# Mutating an antibody Fv against a Salipiger AsnC/Lrp protein

The target is a Salipiger protein containing the ligand-binding domain of an AsnC/Lrp transcription regulator.

Target sequence: MTTCVFVQIRCTPGTTYKVAEEIALREIHSELYSTSGEWDLLVKLYIPEGSDVGHYINEQLADVPGIERTLTTLTFKAF

Starting Fv: VH: QVQLVQSGAEVKKPGASVKVSCKAFGYTRTVRTIHWVRQAPGQGLEWVGWIDMHEPGTNYAQKFQGRVTMTRDTSISTAYMELSRLRSDDTAVYYCARGVLGFTLINIWGQGTMVTVSS VL: DIQMTQSPSSVSASVGDRVTIACRASESISDRLNWYQQRPGKAPQLLIYAADSLYSGVPSRFSGSGSGTDFTLTINSLQPEDFATYYCQQGYTDTTTFGGGTKLEIK

The Fv starts out on a target helix that presents Lys18, Glu21 and Glu22 beside the nonpolar Ala20, Ala24 and Leu25. CDR-H3 and VL cover this helix, while CDR-H1 meets the stretch from Glu27 to Ser30.

Binder residues are labelled VH or VL and numbered sequentially along each chain; unlabelled residues are the target's. All structures and binding effects here are computed, not measured. Each variant is built on and compared with the template, the best design so far.

## VH Y27W + VH V100H + VH L101F + VL R32K

VH Tyr27 touches Glu27 and Ile28, VH Val100 and VH Leu101 cover the helix, and VL Arg32 pairs with Glu21. With these mutations in place, the binder appears to underperform the template in the prediction. No reliable pose emerges, so the cause is unclear.

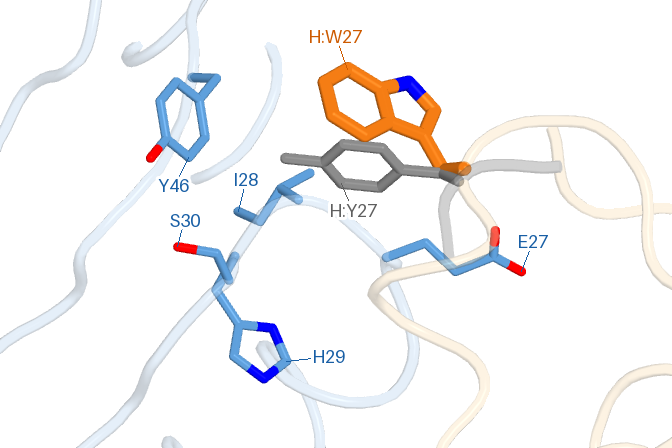
VH Y27W near Glu27 and Ile28, with the old side chain gray, the new one orange and target residues blue. Each close-up shows one of several predicted models, with close polar atoms joined by dashes; the text counts only contacts that most of the models share.

## VH R29N + VH T104Y + VL A50E + VL Y55W

VH Arg29 contacts Ser30 and Tyr46, VH Thr104 meets Glu21, VL Ala50 meets Lys18, and VL Tyr55 rests on Leu25. This set makes for a worse predicted binder. Its placement is too uncertain to blame any one mutation.

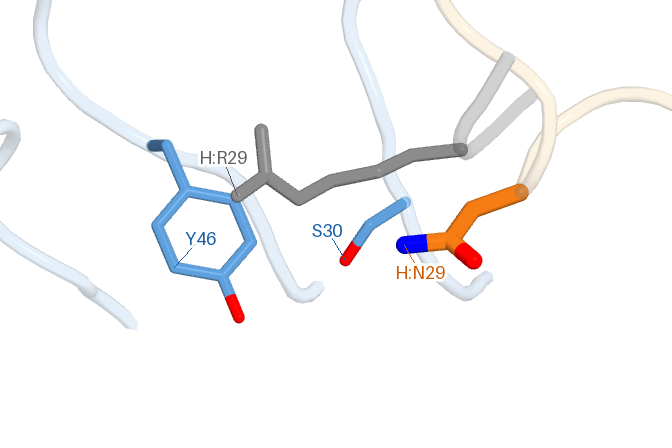
VH R29N with target Ser30 and Tyr46.

## VH R98S + VL D31T + VL A50T + VL D52Y

VH Arg98 hydrogen-bonds to the Ala24 backbone. The three VL residues sit around Lys18, with VL Asp52 forming a salt bridge. When you put these mutations in, predicted affinity falls. Removing acids near a lysine could be costly, but there is no trustworthy pose to check.

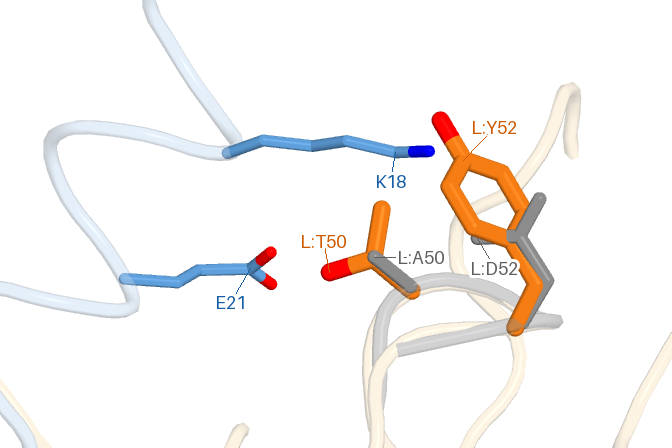
VL A50T + VL D52Y, overlaid on the template's pose, with target Lys18 and Glu21.

## VH T30W

VH Thr30 lies against Glu27 and His29. The mutation is likely a wash for predicted binding, so the template stays. Tryptophan adds contact with Ile28 and a hydrogen bond to the His29 backbone, apparently without net benefit.

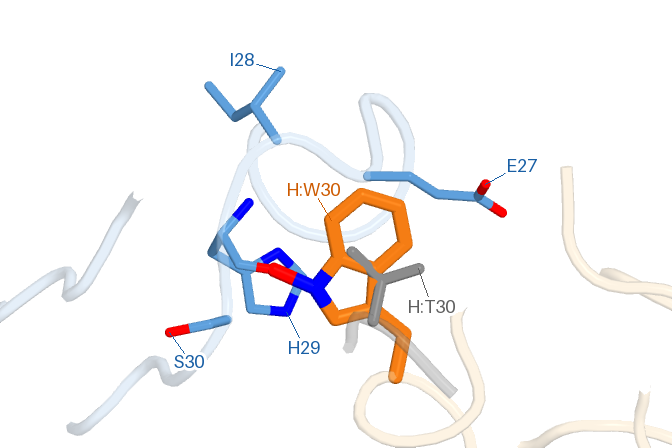
VH T30W beside target Glu27 through Ser30.

## VH T30H

The same threonine, beside Glu27 and His29, now becomes histidine. With it in place, the binder is predicted to outbind the template, and the mutation is carried forward.

Histidine keeps both contacts and hydrogen-bonds to the His29 backbone, while VH Arg29 loses Tyr46. Tryptophan makes that bond too, so the advantage may come from a smaller, more polar ring suiting these polar surroundings.

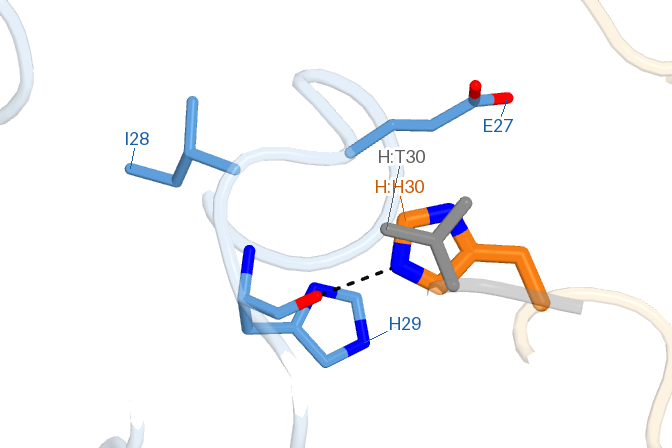
VH T30H with target Glu27, Ile28 and His29.

## VL Y55V

VL Tyr55, in CDR-L2, leans on Leu25. Valine makes for a better predicted binder and joins the template. It has no lasting target contact itself, but VL Tyr49 now packs against Glu22. Trimming the side chain may let that neighbor settle.

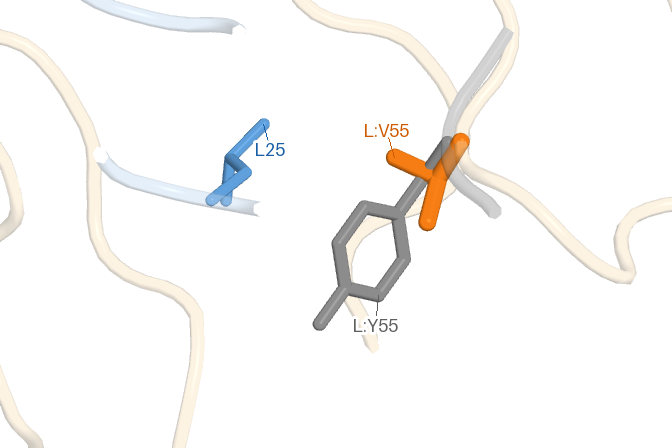
VL Y55V with target Leu25.

## VH R98L

In this template, VH Arg98 of CDR-H3 forms a salt bridge with Glu27. When you put leucine there, computed affinity falls. Leucine holds no target contact, and VH His30 loses its backbone hydrogen bond. Contacts gained elsewhere apparently cannot make up for these polar interactions.

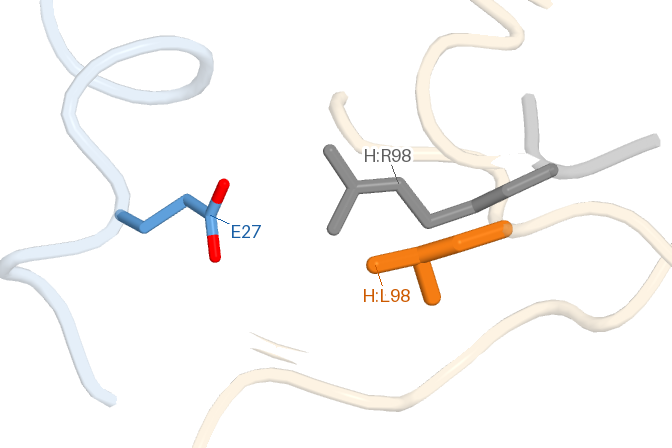
VH R98L with target Glu27.

## VH R29Y + VH L105V + VL S53W + VL S56R

VH Arg29 now hydrogen-bonds to Ser30 and pairs with Glu31, and VH Leu105 touches Glu21. In CDR-L2, VL Ser53 grazes Lys18 and VL Ser56 has no regular partner. The combination is likely an improvement in predicted binding, and all four mutations enter the template.

VL Trp53 spreads across Thr15, Lys18, Val19 and Pro65. VL Arg56 forms a salt bridge with Asp63, despite lying against the like-charged Arg26. VH Tyr29 runs along His29 to Glu31 and VH Val105 retains Glu21, while VL Asp52 loses its bridge to Lys18. The wider CDR-L2 footprint is a plausible reason, though this variant alone cannot apportion credit.

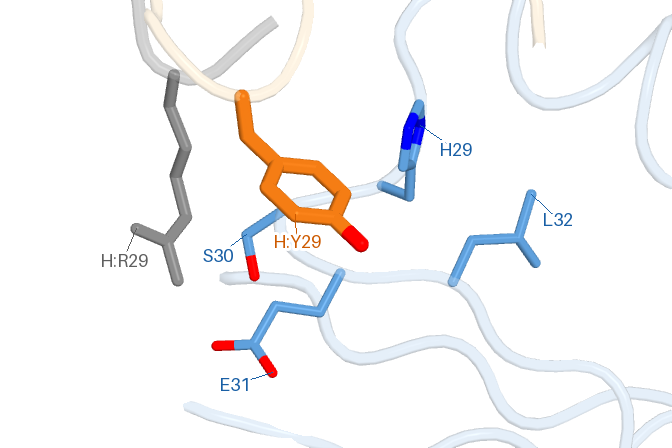
VH R29Y with target His29, Ser30 and Glu31.

## VL R56S

This reverts the arginine that contacts Arg26 and Asp63. With serine back, the modelled binder appears to underperform the template. Serine only brushes Glu22, which suggests that reaching Asp63 is worth any repulsion from Arg26.

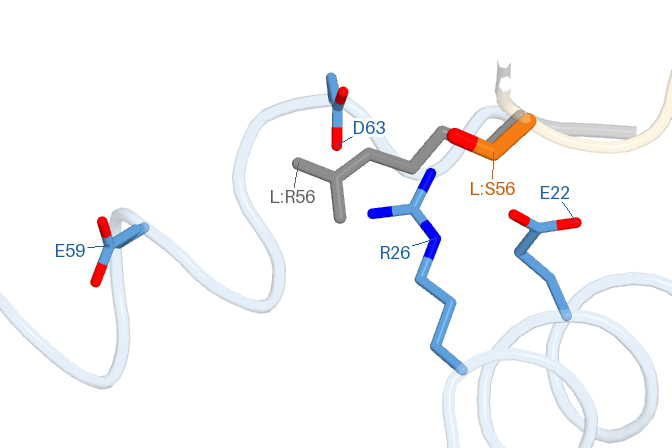
VL R56S with target Glu22, Arg26 and Asp63.

## VL W53S

This reverts the tryptophan covering Thr15, Lys18, Val19 and Pro65. It makes for a worse predicted binder. Serine scarcely reaches Lys18, and VH Thr104 loses a hydrogen bond to Glu21. VL Asp52 regains its salt bridge, but the nonpolar surface buried by the indole probably matters more.

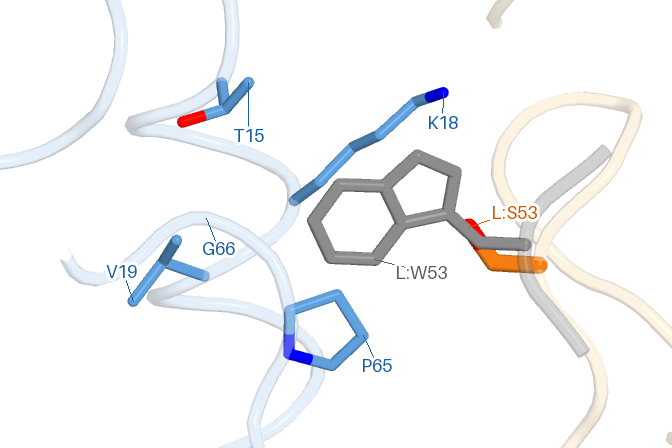
VL W53S with target Thr15, Lys18, Val19 and Pro65.

## VH Y29E + VH V105D + VL W53Y + VL R56N

VH Tyr29 lines His29 to Glu31, VH Val105 touches Glu21, VL Trp53 covers the Val19 patch, and VL Arg56 pairs with Asp63. When you make all four mutations, predicted affinity falls sharply.

The pose shifts. VH Glu29 disengages, VH Asp105 sits near the like-charged Glu21, VL Tyr53 keeps only Lys18 and Pro65, and VL Asn56 makes only glancing contacts. Adding acids against an acidic surface probably compounds the lost packing, though the effects cannot be separated.

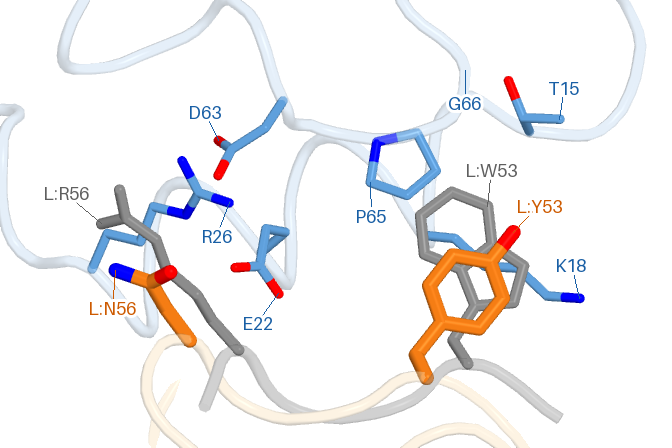
VL W53Y + VL R56N with target Lys18, Arg26, Asp63 and Pro65.

## VL R56G

Glycine replaces the arginine that meets Arg26 and Asp63. The prediction makes this a likely major setback. The position loses steady contact altogether. Glycine may also loosen the loop, which could explain why it fares worse than serine.

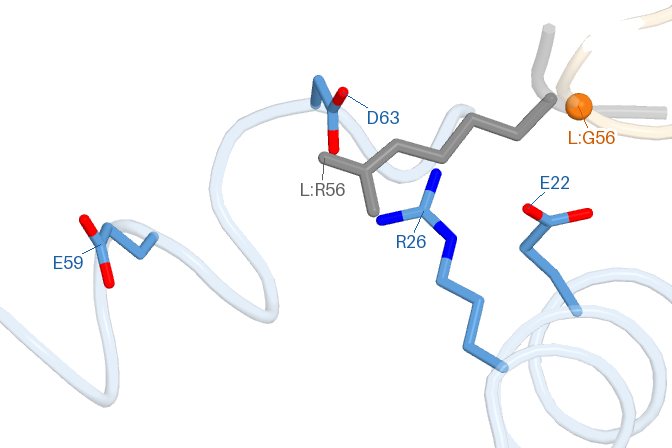
VL R56G with target Arg26, Glu59 and Asp63.

## VH V100Y

VH Val100, in CDR-H3, sits on Ala24 and Leu25. With tyrosine in place, the binder is predicted to underperform the template. Tyrosine hydrogen-bonds to the Ala24 backbone but gives up Leu25. Although VH Phe103 picks up Glu21, VH Leu101 loses Ala20, Glu21 and Ala24, so the bulky ring probably displaces its neighbor.

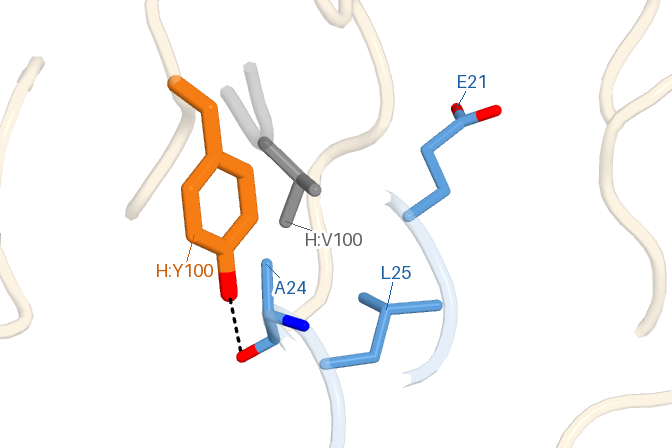
VH V100Y with target Glu21, Ala24 and Leu25.

## VH Y29R + VH H30F + VH N107D + VL W53S

VH Tyr29 contacts His29 to Glu31, VH His30 bonds to the His29 backbone, VH Asn107 touches Leu25, and VL Trp53 covers the Val19 patch. These mutations make for a much worse predicted binder.

VH Arg29 and VL Ser53 hardly reach the target, VH Phe30 packs without the hydrogen bond, and VH Asp107 puts a charge against Leu25. The drop exceeds that of VL W53S alone, suggesting that the VH mutations add to the cost.

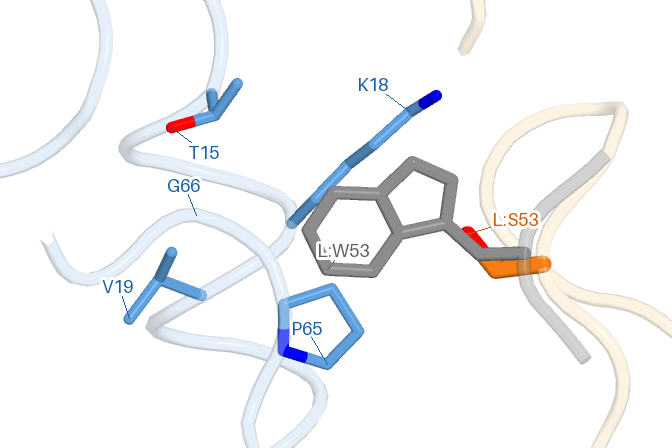
VL W53S with target Thr15, Lys18, Val19 and Pro65.

## VH V105K

VH Val105, in CDR-H3, rests against Glu21. When you put lysine there, computed affinity falls steeply. Lysine forms a salt bridge with Glu21 and touches Leu25, while VH Thr104 loses its hydrogen bond to Glu21 and VH Tyr29 loses His29. These contacts don't readily explain so large a drop; stripping water from the new charge may cost more than the bridge returns.

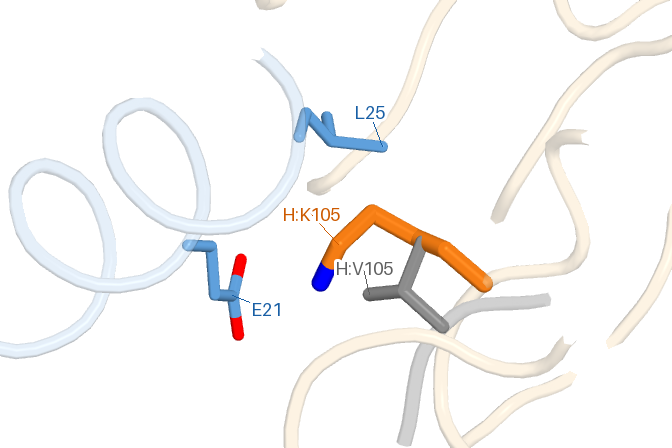
VH V105K with target Glu21 and Leu25.

## VL W53H

Histidine replaces the indole lying over Thr15, Lys18, Val19 and Pro65. This is likely a large setback for predicted binding. Only the Lys18 contact survives, and several VH contacts rearrange. Lost nonpolar coverage is a reasonable explanation, though it doesn't tell us why histidine fares worse than serine.

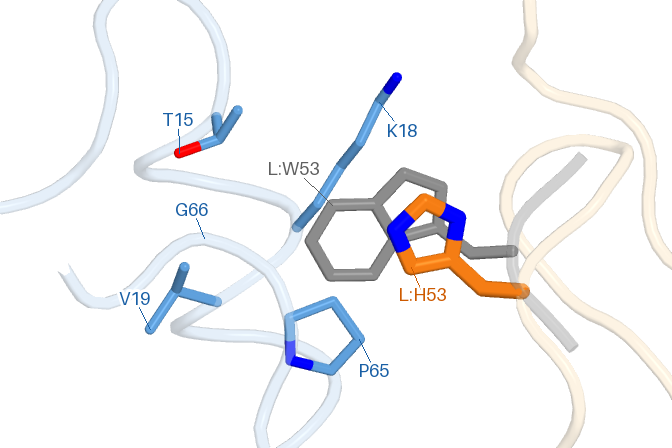
VL W53H with target Thr15, Lys18, Val19 and Pro65.

## VH R98P

VH Arg98 lies against Glu27 and pairs with its charge. With proline in place, the modelled binder appears to fall short of the template. Proline makes no stable contact, and VH His30 again loses its backbone hydrogen bond. The parallel with leucine suggests that arginine both engages Glu27 and helps position CDR-H1.

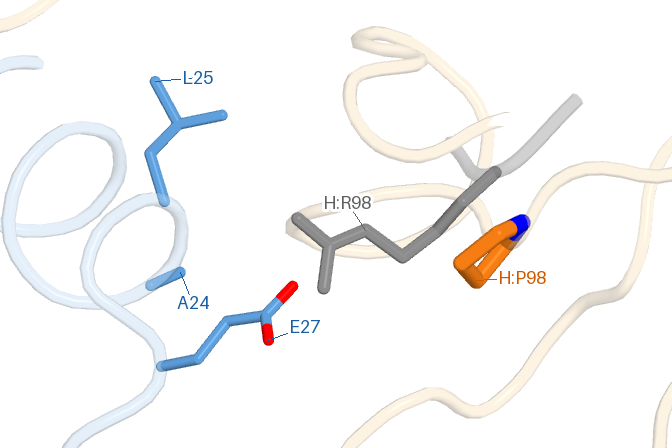
VH R98P with target Ala24, Leu25 and Glu27.

## VH V100P

Proline replaces the valine on Ala24 and Leu25. It makes for a better predicted binder and is kept. Both contacts remain, VH Phe103 gains Ala20, and VH His30 packs against His29 and Ser30, while VH Val2 and VH Tyr27 lose contacts. The compact ring may stiffen CDR-H3 without the crowding suspected for tyrosine.

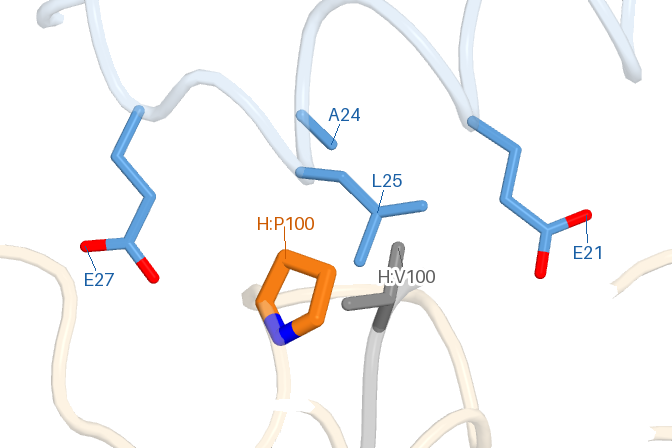
VH V100P with target Ala24 and Leu25.

## The resulting design

The best design overall carries VH R29Y + VH T30H + VH V100P + VH L105V + VL S53W + VL Y55V + VL S56R. It is predicted to bind far better than the starting Fv, with moderate confidence in the modelled interface.

Final Fv: VH: QVQLVQSGAEVKKPGASVKVSCKAFGYTYHVRTIHWVRQAPGQGLEWVGWIDMHEPGTNYAQKFQGRVTMTRDTSISTAYMELSRLRSDDTAVYYCARGPLGFTVINIWGQGTMVTVSS VL: DIQMTQSPSSVSASVGDRVTIACRASESISDRLNWYQQRPGKAPQLLIYAADWLVRGVPSRFSGSGSGTDFTLTINSLQPEDFATYYCQQGYTDTTTFGGGTKLEIK

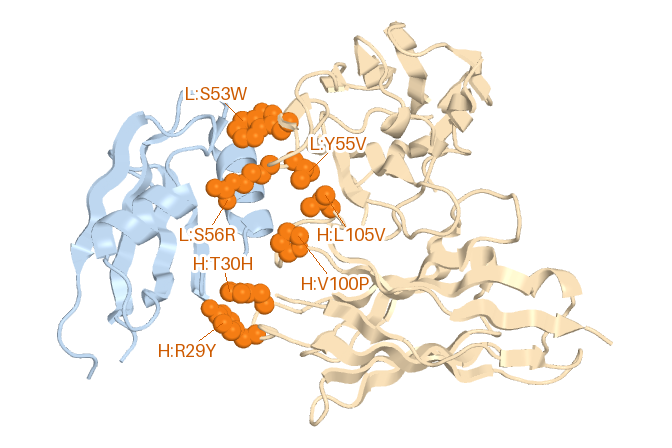
The whole final complex, with the target pale blue, the binder pale orange and the mutated side chains as orange spheres.

## What this target wants from a binder

In CDR-L2, the predictions favor tryptophan at VL 53 to cover Val19 and Pro65, and arginine at VL 56 to reach Asp63. Single reversions support both. Between them, valine is preferred to tyrosine at VL 55.

In VH, they favor histidine at 30 against the His29 backbone, arginine at 98 opposite Glu27, and compact nonpolar residues on the helix: proline at 100 and probably valine at 105. The final model also pairs VL Asp31 and VL Asp52 with Lys18, pairs VL Arg32 with Glu21, and lays VL Tyr49 and VH Phe103 on the helix, though none of these is tested alone.

The predictions argue against shrinking VL 53 or VL 56, removing VH Arg98, placing a bulky ring at VH 100, or putting a charge at VH 105, even one that can form a salt bridge.